The binder covered a mostly helical surface of L-2-amino-thiazoline-4-carboxylic acid hydrolase from Atopobiaceae, where tryptophans, leucines and a proline lay among charged and polar side chains. The starting design was a 63-residue minibinder with three helices. All structures and effects described here were computed, by comparing predicted interfaces, and none was measured.

Target sequence: MADQTTNQIESLDEEGFRTSLGIEEARDERAGCAEWLWYLGRKWLAEEKGDGPLHQAIRQSGYDAAHGRYAGVKTTREFAKAFTAEPSRSVLKLKTLELTDDTFEVEFNECPLVTAWRELGATPEEVVKLCDIAMEEDRGAIEEIGTLNYELKETIAEGSHHCIVRITAKQQEAQA

Starting binder: SARREFFRRSREEELDEDDALAELYEDMKEYARENFSGGSPNSQFERVLEYLEDIFEEIMRRR

Each candidate was built on the reference, the best design up to that point, and compared with it. Substitutions always refer to the binder.

The first candidate was M28L/S43Y/Q44N/F45V. Binder M28, Q44 and F45 surrounded target W36, and binder S43 hydrogen-bonded to target E29. Should the binder carry this set, the prediction ran, its affinity would fall sharply. It could not be placed reliably on the target, possibly because the cover over W36 had been reshaped on several sides at once.

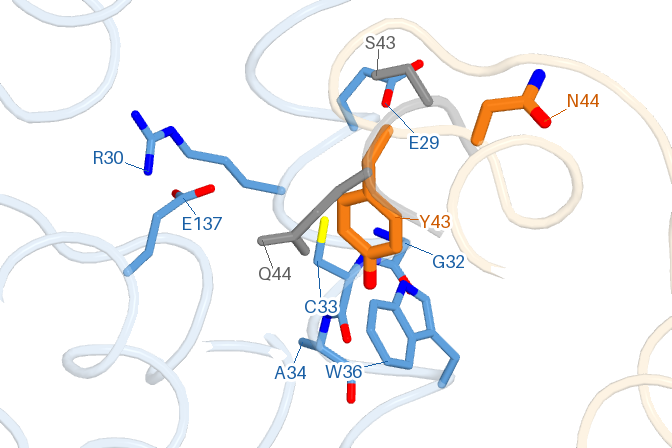
S43Y and Q44N overlaid on the reference pose near target E29, C33 and W36, with old side chains gray, new ones orange and target residues blue. These views use one predicted model apiece and draw its polar contacts as dashes; only those that persist from model to model count as bonds in the text.

In E26L/Q44L, binder E26 had no lasting target contact, while Q44 rested against target C33 and W36. With this pair, the predicted hold on the target tightened, and the candidate became the reference. L44 kept the same neighbours and L26 stayed off the interface. Leucine probably suited the nonpolar cysteine and indole surfaces better than an amide did, though an indirect contribution from L26 could not be excluded.

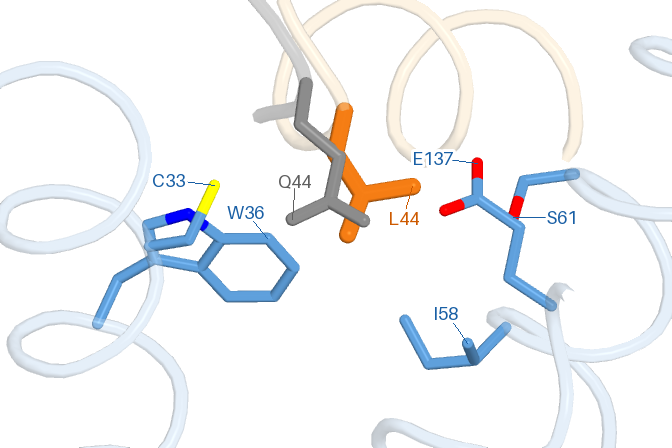
Q44L beside target C33, W36 and I58.

M28Y/L44F replaced binder residues lying against target W36 and L40 (M28) and target C33 and W36 (L44). The pair was expected to weaken the complex greatly. No dependable binding arrangement emerged, perhaps because the space around W36 could not take the rigid rings.

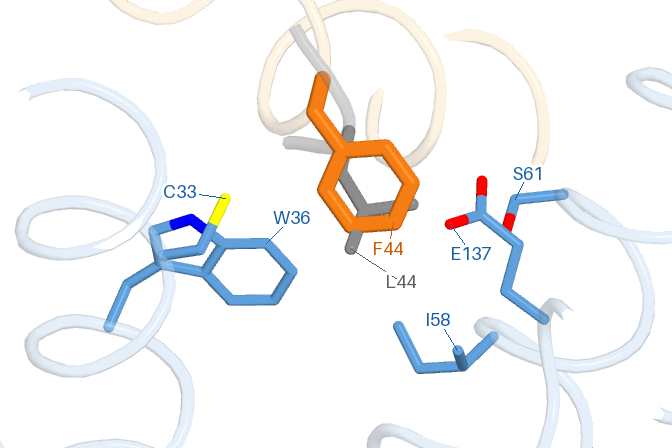
L44F with target C33, W36 and I58.

Next came R3H/A20M/D27A/S43F. Binder R3 was off the interface, A20 touched target W44 and P53, and S43 grazed target E29. Binder D27 lay against target K43 and hydrogen-bonded to target W44. Relative to the reference, the set was predicted to be detrimental to binding. M20 additionally reached target K49, and F43 met target D13, E14 and F17. However, A27 lost the hydrogen bond, the binder shifted, and its R47 traded a salt bridge with target E137 for one with D64. These disturbances may have outweighed the added contact.

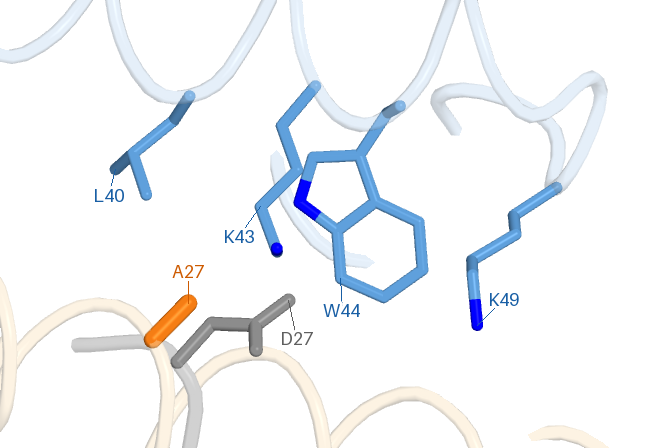
D27A near target K43, W44 and K49.

R4Q/A20T/L24E/F45H involved binder R4, away from the target, A20 by target W44 and P53, and F45 on target W36. Binder L24 sat among target L40, W44, P53 and L54. The mutant was predicted to bind far less avidly than the reference. Its position on the target was uncertain; a charge in the hydrophobic site of L24 was a plausible cause.

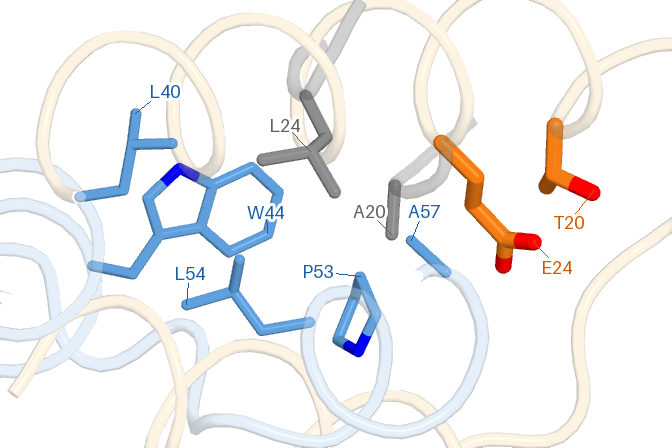
L24E and A20T overlaid on the reference pose near target L40, W44, P53 and L54.

E17S/D27L altered binder E17, which only brushed target Q56, and D27, the hydrogen-bond partner of target W44. When modelled, the pair appeared to impair binding severely. S17 still brushed Q56, while L27 lay against target L40 and K43 without the bond. Leucine also removed an unfavorable approach to target E47, but an acid beside the indole NH and nearby lysines seemed to be worth more.

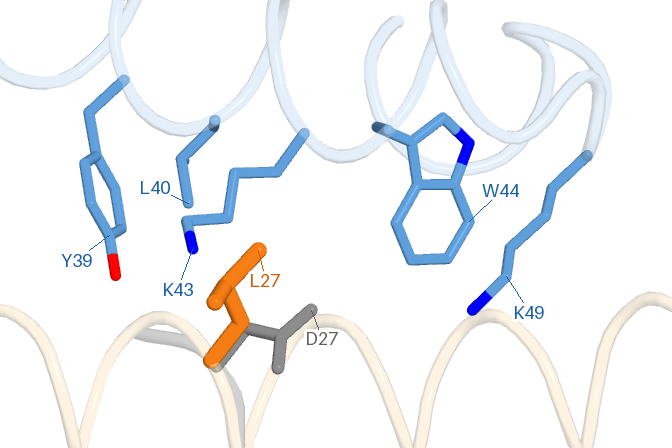
D27L among target L40, K43, W44 and K49.

In L21I/F45L, binder L21 had touched target P53 and Q56, and F45 had touched target W36. Should the binder carry both substitutions, its computed affinity would drop steeply. I21 kept only Q56, and L45 still met W36. The binder moved, separating its V48 from target A57 and breaking the hydrogen bond from its Y51 to target Q56. Side-chain shape evidently mattered here as well as hydrophobicity.

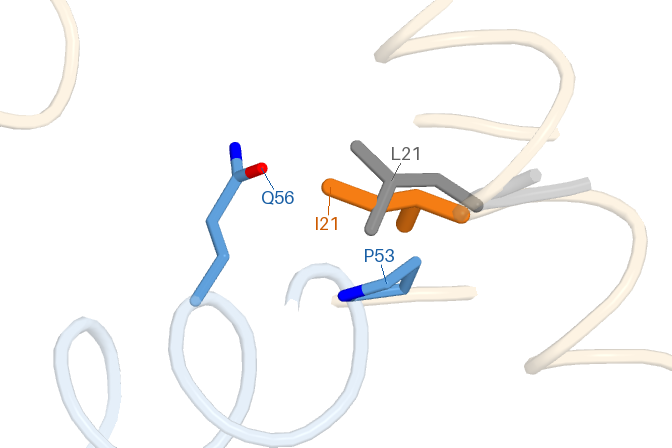
L21I next to target P53 and Q56.

M28A/L44V/F45W/Y51L changed binder residues around target W36, along with Y51, which hydrogen-bonded to target Q56 and lay over A57 and Q60. With this set, the modelled hold loosened greatly. No trustworthy placement was found. Smaller side chains at 28 and 44 may have left gaps, and leucine at 51 had no hydroxyl to offer.

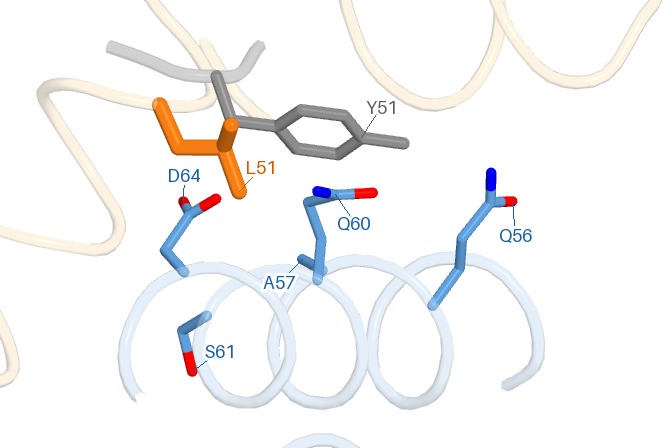
Y51L near target Q56, A57 and Q60.

R4H/L24D paired the noncontacting binder R4 with L24, nestled among target L40, W44, P53 and L54. It was expected to weaken the complex drastically. The binder had no well-defined position. As with glutamate earlier, the likely cost was stripping water from a carboxylate in a nonpolar site.

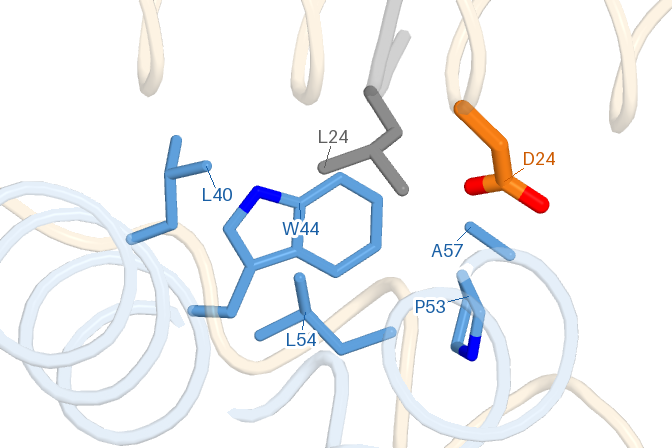
L24D overlaid on the reference pose among target L40, W44, P53 and L54.

In E17N/A20F/E23L/F45W, binder E17 skimmed target Q56, A20 met target W44 and P53, and F45 met target W36. Binder E23 lay along target W44 and formed a salt bridge with K49. The set was likely, by prediction, to be highly detrimental to binding. The resulting complex was too uncertain to read, but added bulk and removal of the acid beside K49 were both possible causes.

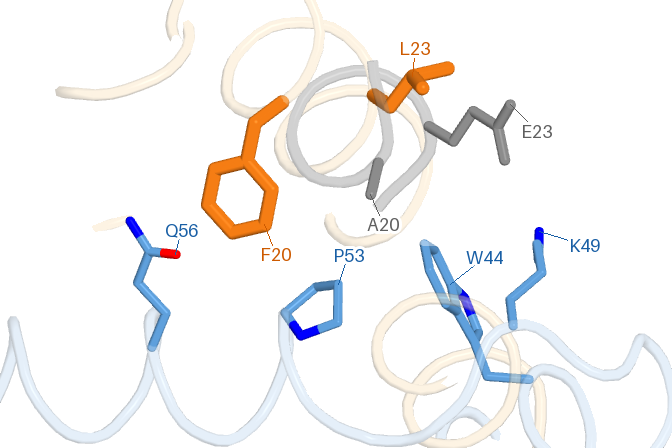
A20F and E23L overlaid on the reference pose near target W44, K49 and P53.

M28L/N42H replaced binder M28, against target W36 and L40, and the binder's loop residue N42, then in only faint contact with target E29. This mutant was expected to bind less avidly than the reference. H42 lay against target E29 and G32, while L28 kept L40 but lost W36. Methionine's longer, flexible chain may have been needed to reach both.

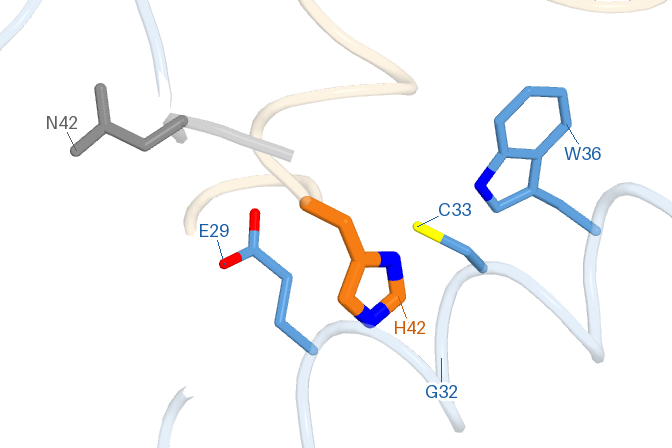
N42H near target E29, G32 and W36, with the earlier binder overlaid on the new pose.

L24I/D27I altered binder L24, in the patch formed by target L40, W44, P53 and L54, and D27, beside target K43 and W44. In the model, it appeared to impair binding heavily. I24 kept the same partners and I27 touched target Y39, L40 and K43, but the bond to W44 vanished and the binder shifted. That loss, or β-branched side chains fitting the binder helix poorly, could have been responsible.

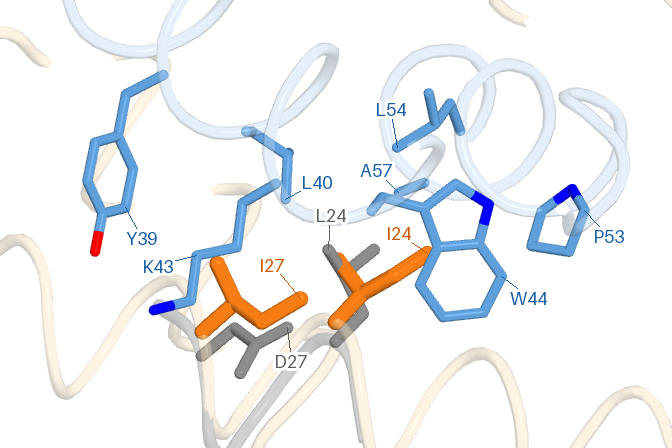
L24I and D27I with target Y39, L40, K43, W44 and P53.

In A20L/S43R/E46R/E53K, binder A20 touched target W44 and P53, S43 grazed target E29, and E46 and E53 had no regular target partners. Should the binder carry this set, its affinity was predicted to rise, and the candidate became the reference. L20 kept the alanine's neighbours, presumably covering them more fully. R43 lay against target F17 and E29, with a backbone hydrogen bond to E29, while R46 and K53 made no persistent contact. Added positive charge may have suited this acidic region, but no substitution was tested alone.

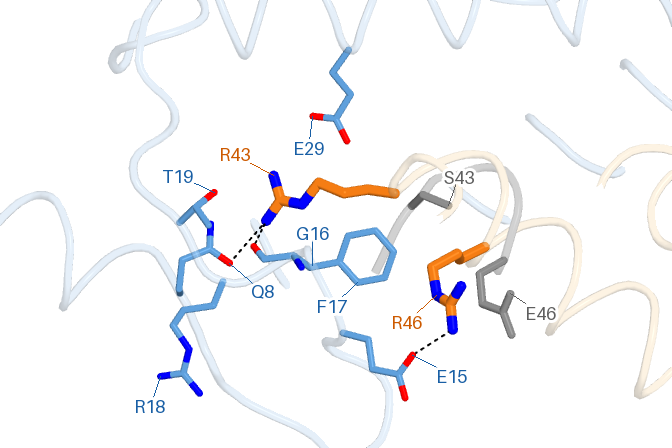
S43R and E46R near target E15, F17 and E29.

L20F/D27E/R43K/Y51F acted on binder L20 (by target W44 and P53), D27 (bonded to target W44 and K49), R43 (by target F17 and E29) and Y51 (over target A57 and Q60). With these, the computed hold loosened markedly. The model could not settle the binder on the target. Each substitution kept the charge or general character, suggesting that length and shape mattered at one or more of these positions.

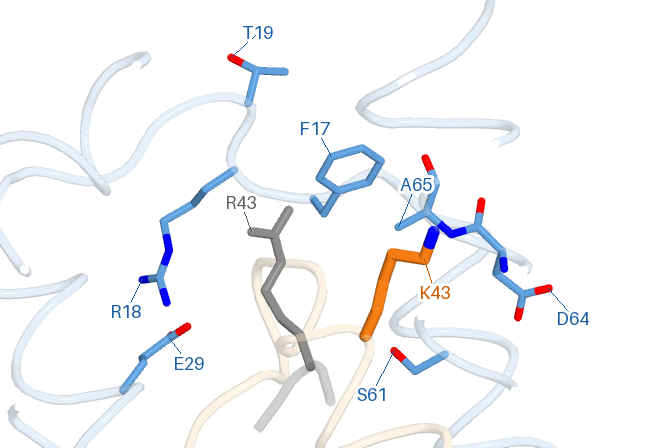
R43K near target F17 and E29.

P41R/E50A changed a loop proline and a helix 3 glutamate of the binder, neither in sustained contact with the target. The pair was expected to strengthen the complex and was carried forward as the reference. R41 only skimmed target E29 and A50 had no stable partner, so contacts did not explain the gain. A more positive binder or a freer loop might have helped.

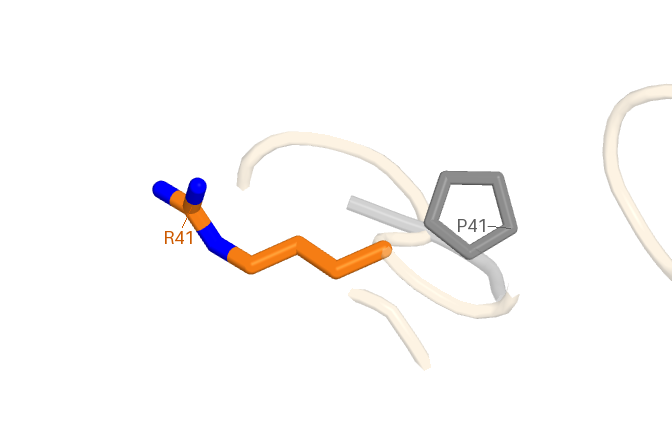
P41R, with no target residue close enough to be drawn.

In L21I/R47L, binder L21 lay against target P53 and Q56, and R47 formed a salt bridge with target E137. Relative to the reference, the pair was predicted to be detrimental to binding. I21 kept only P53, and L47 touched target S61 without the bridge. As the binder shifted, its loop gained hydrogen bonds to target E29 and E35, but its L44 left target C33 and its R46 left target F17. The lost charge pair and isoleucine's different shape may both have contributed.

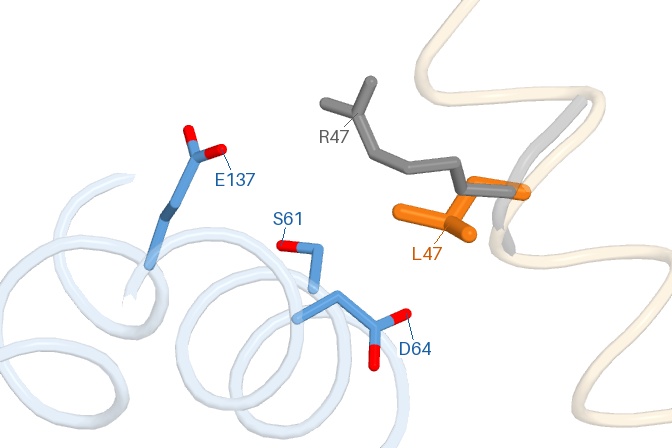
R47L near target S61, D64 and E137.

G38T/N42S altered the binder's loop, where G38 had no regular contact and N42 hydrogen-bonded to target W36 and the backbone of target E29. The mutant was predicted to bind less avidly than the reference. T38 touched target G32, but S42 only grazed target E29, C33 and W36. The binder moved, parting its L24 from target L40 and its R46 from target F17. Serine was probably too short for asparagine's bonds, and threonine may have stiffened the loop.

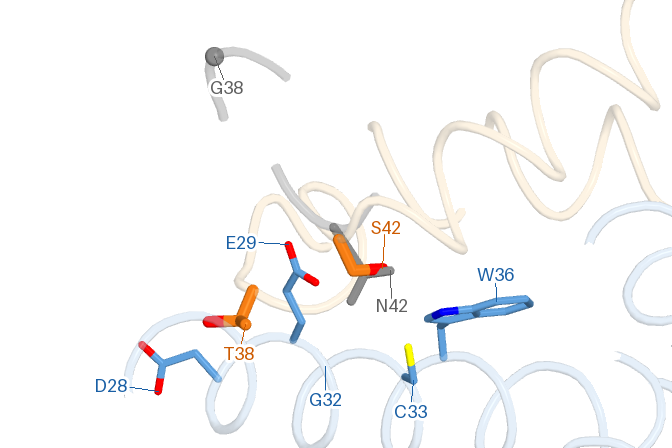
N42S and G38T near target E29, G32, C33 and W36.

The best design overall carried A20L/E26L/P41R/S43R/Q44L/E46R/E50A/E53K. It was predicted to bind far better than the start, with a confidently modelled interface.

Final binder: SARREFFRRSREEELDEDDLLAELYLDMKEYARENFSGGSRNRLFRRVLAYLKDIFEEIMRRR

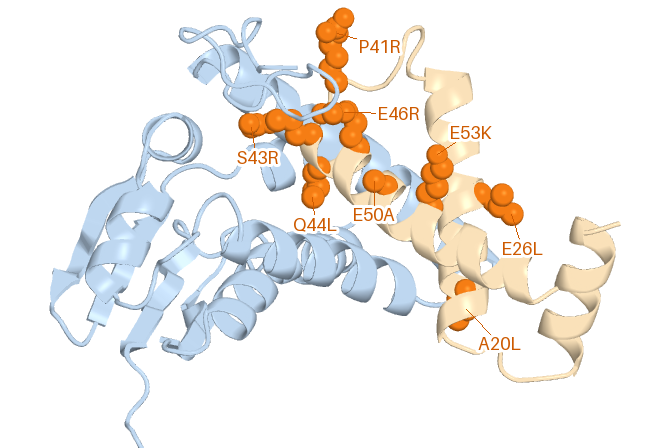
The final complex, with the target pale blue, the binder pale orange and side chains that differ from the start as orange spheres.

The predictions favored a binder that covered both target tryptophans with well-fitted nonpolar side chains. Binder M28, Y31, L44 and F45 enclosed target W36, while leucines at binder 20, 21 and 24 covered the patch around target W44 and P53. Binder V48 and Y51 lay over target A57, with the tyrosine hydrogen-bonded to Q56.

Around this core, the predictions favored acids at binder 23 and 27 facing target K49 and K43, with D27 also bonded to target W44. They favored asparagine at binder 42 for target W36 and the E29 backbone, and arginines at binder 43 and 47 for target E29 and E137. Features to avoid were acids at binder 24, nonpolar residues at 27, isoleucine at 21, phenylalanine at 20, and replacement of M28, N42, F45 or R47. Because every candidate combined substitutions, these single-position preferences remained inferences.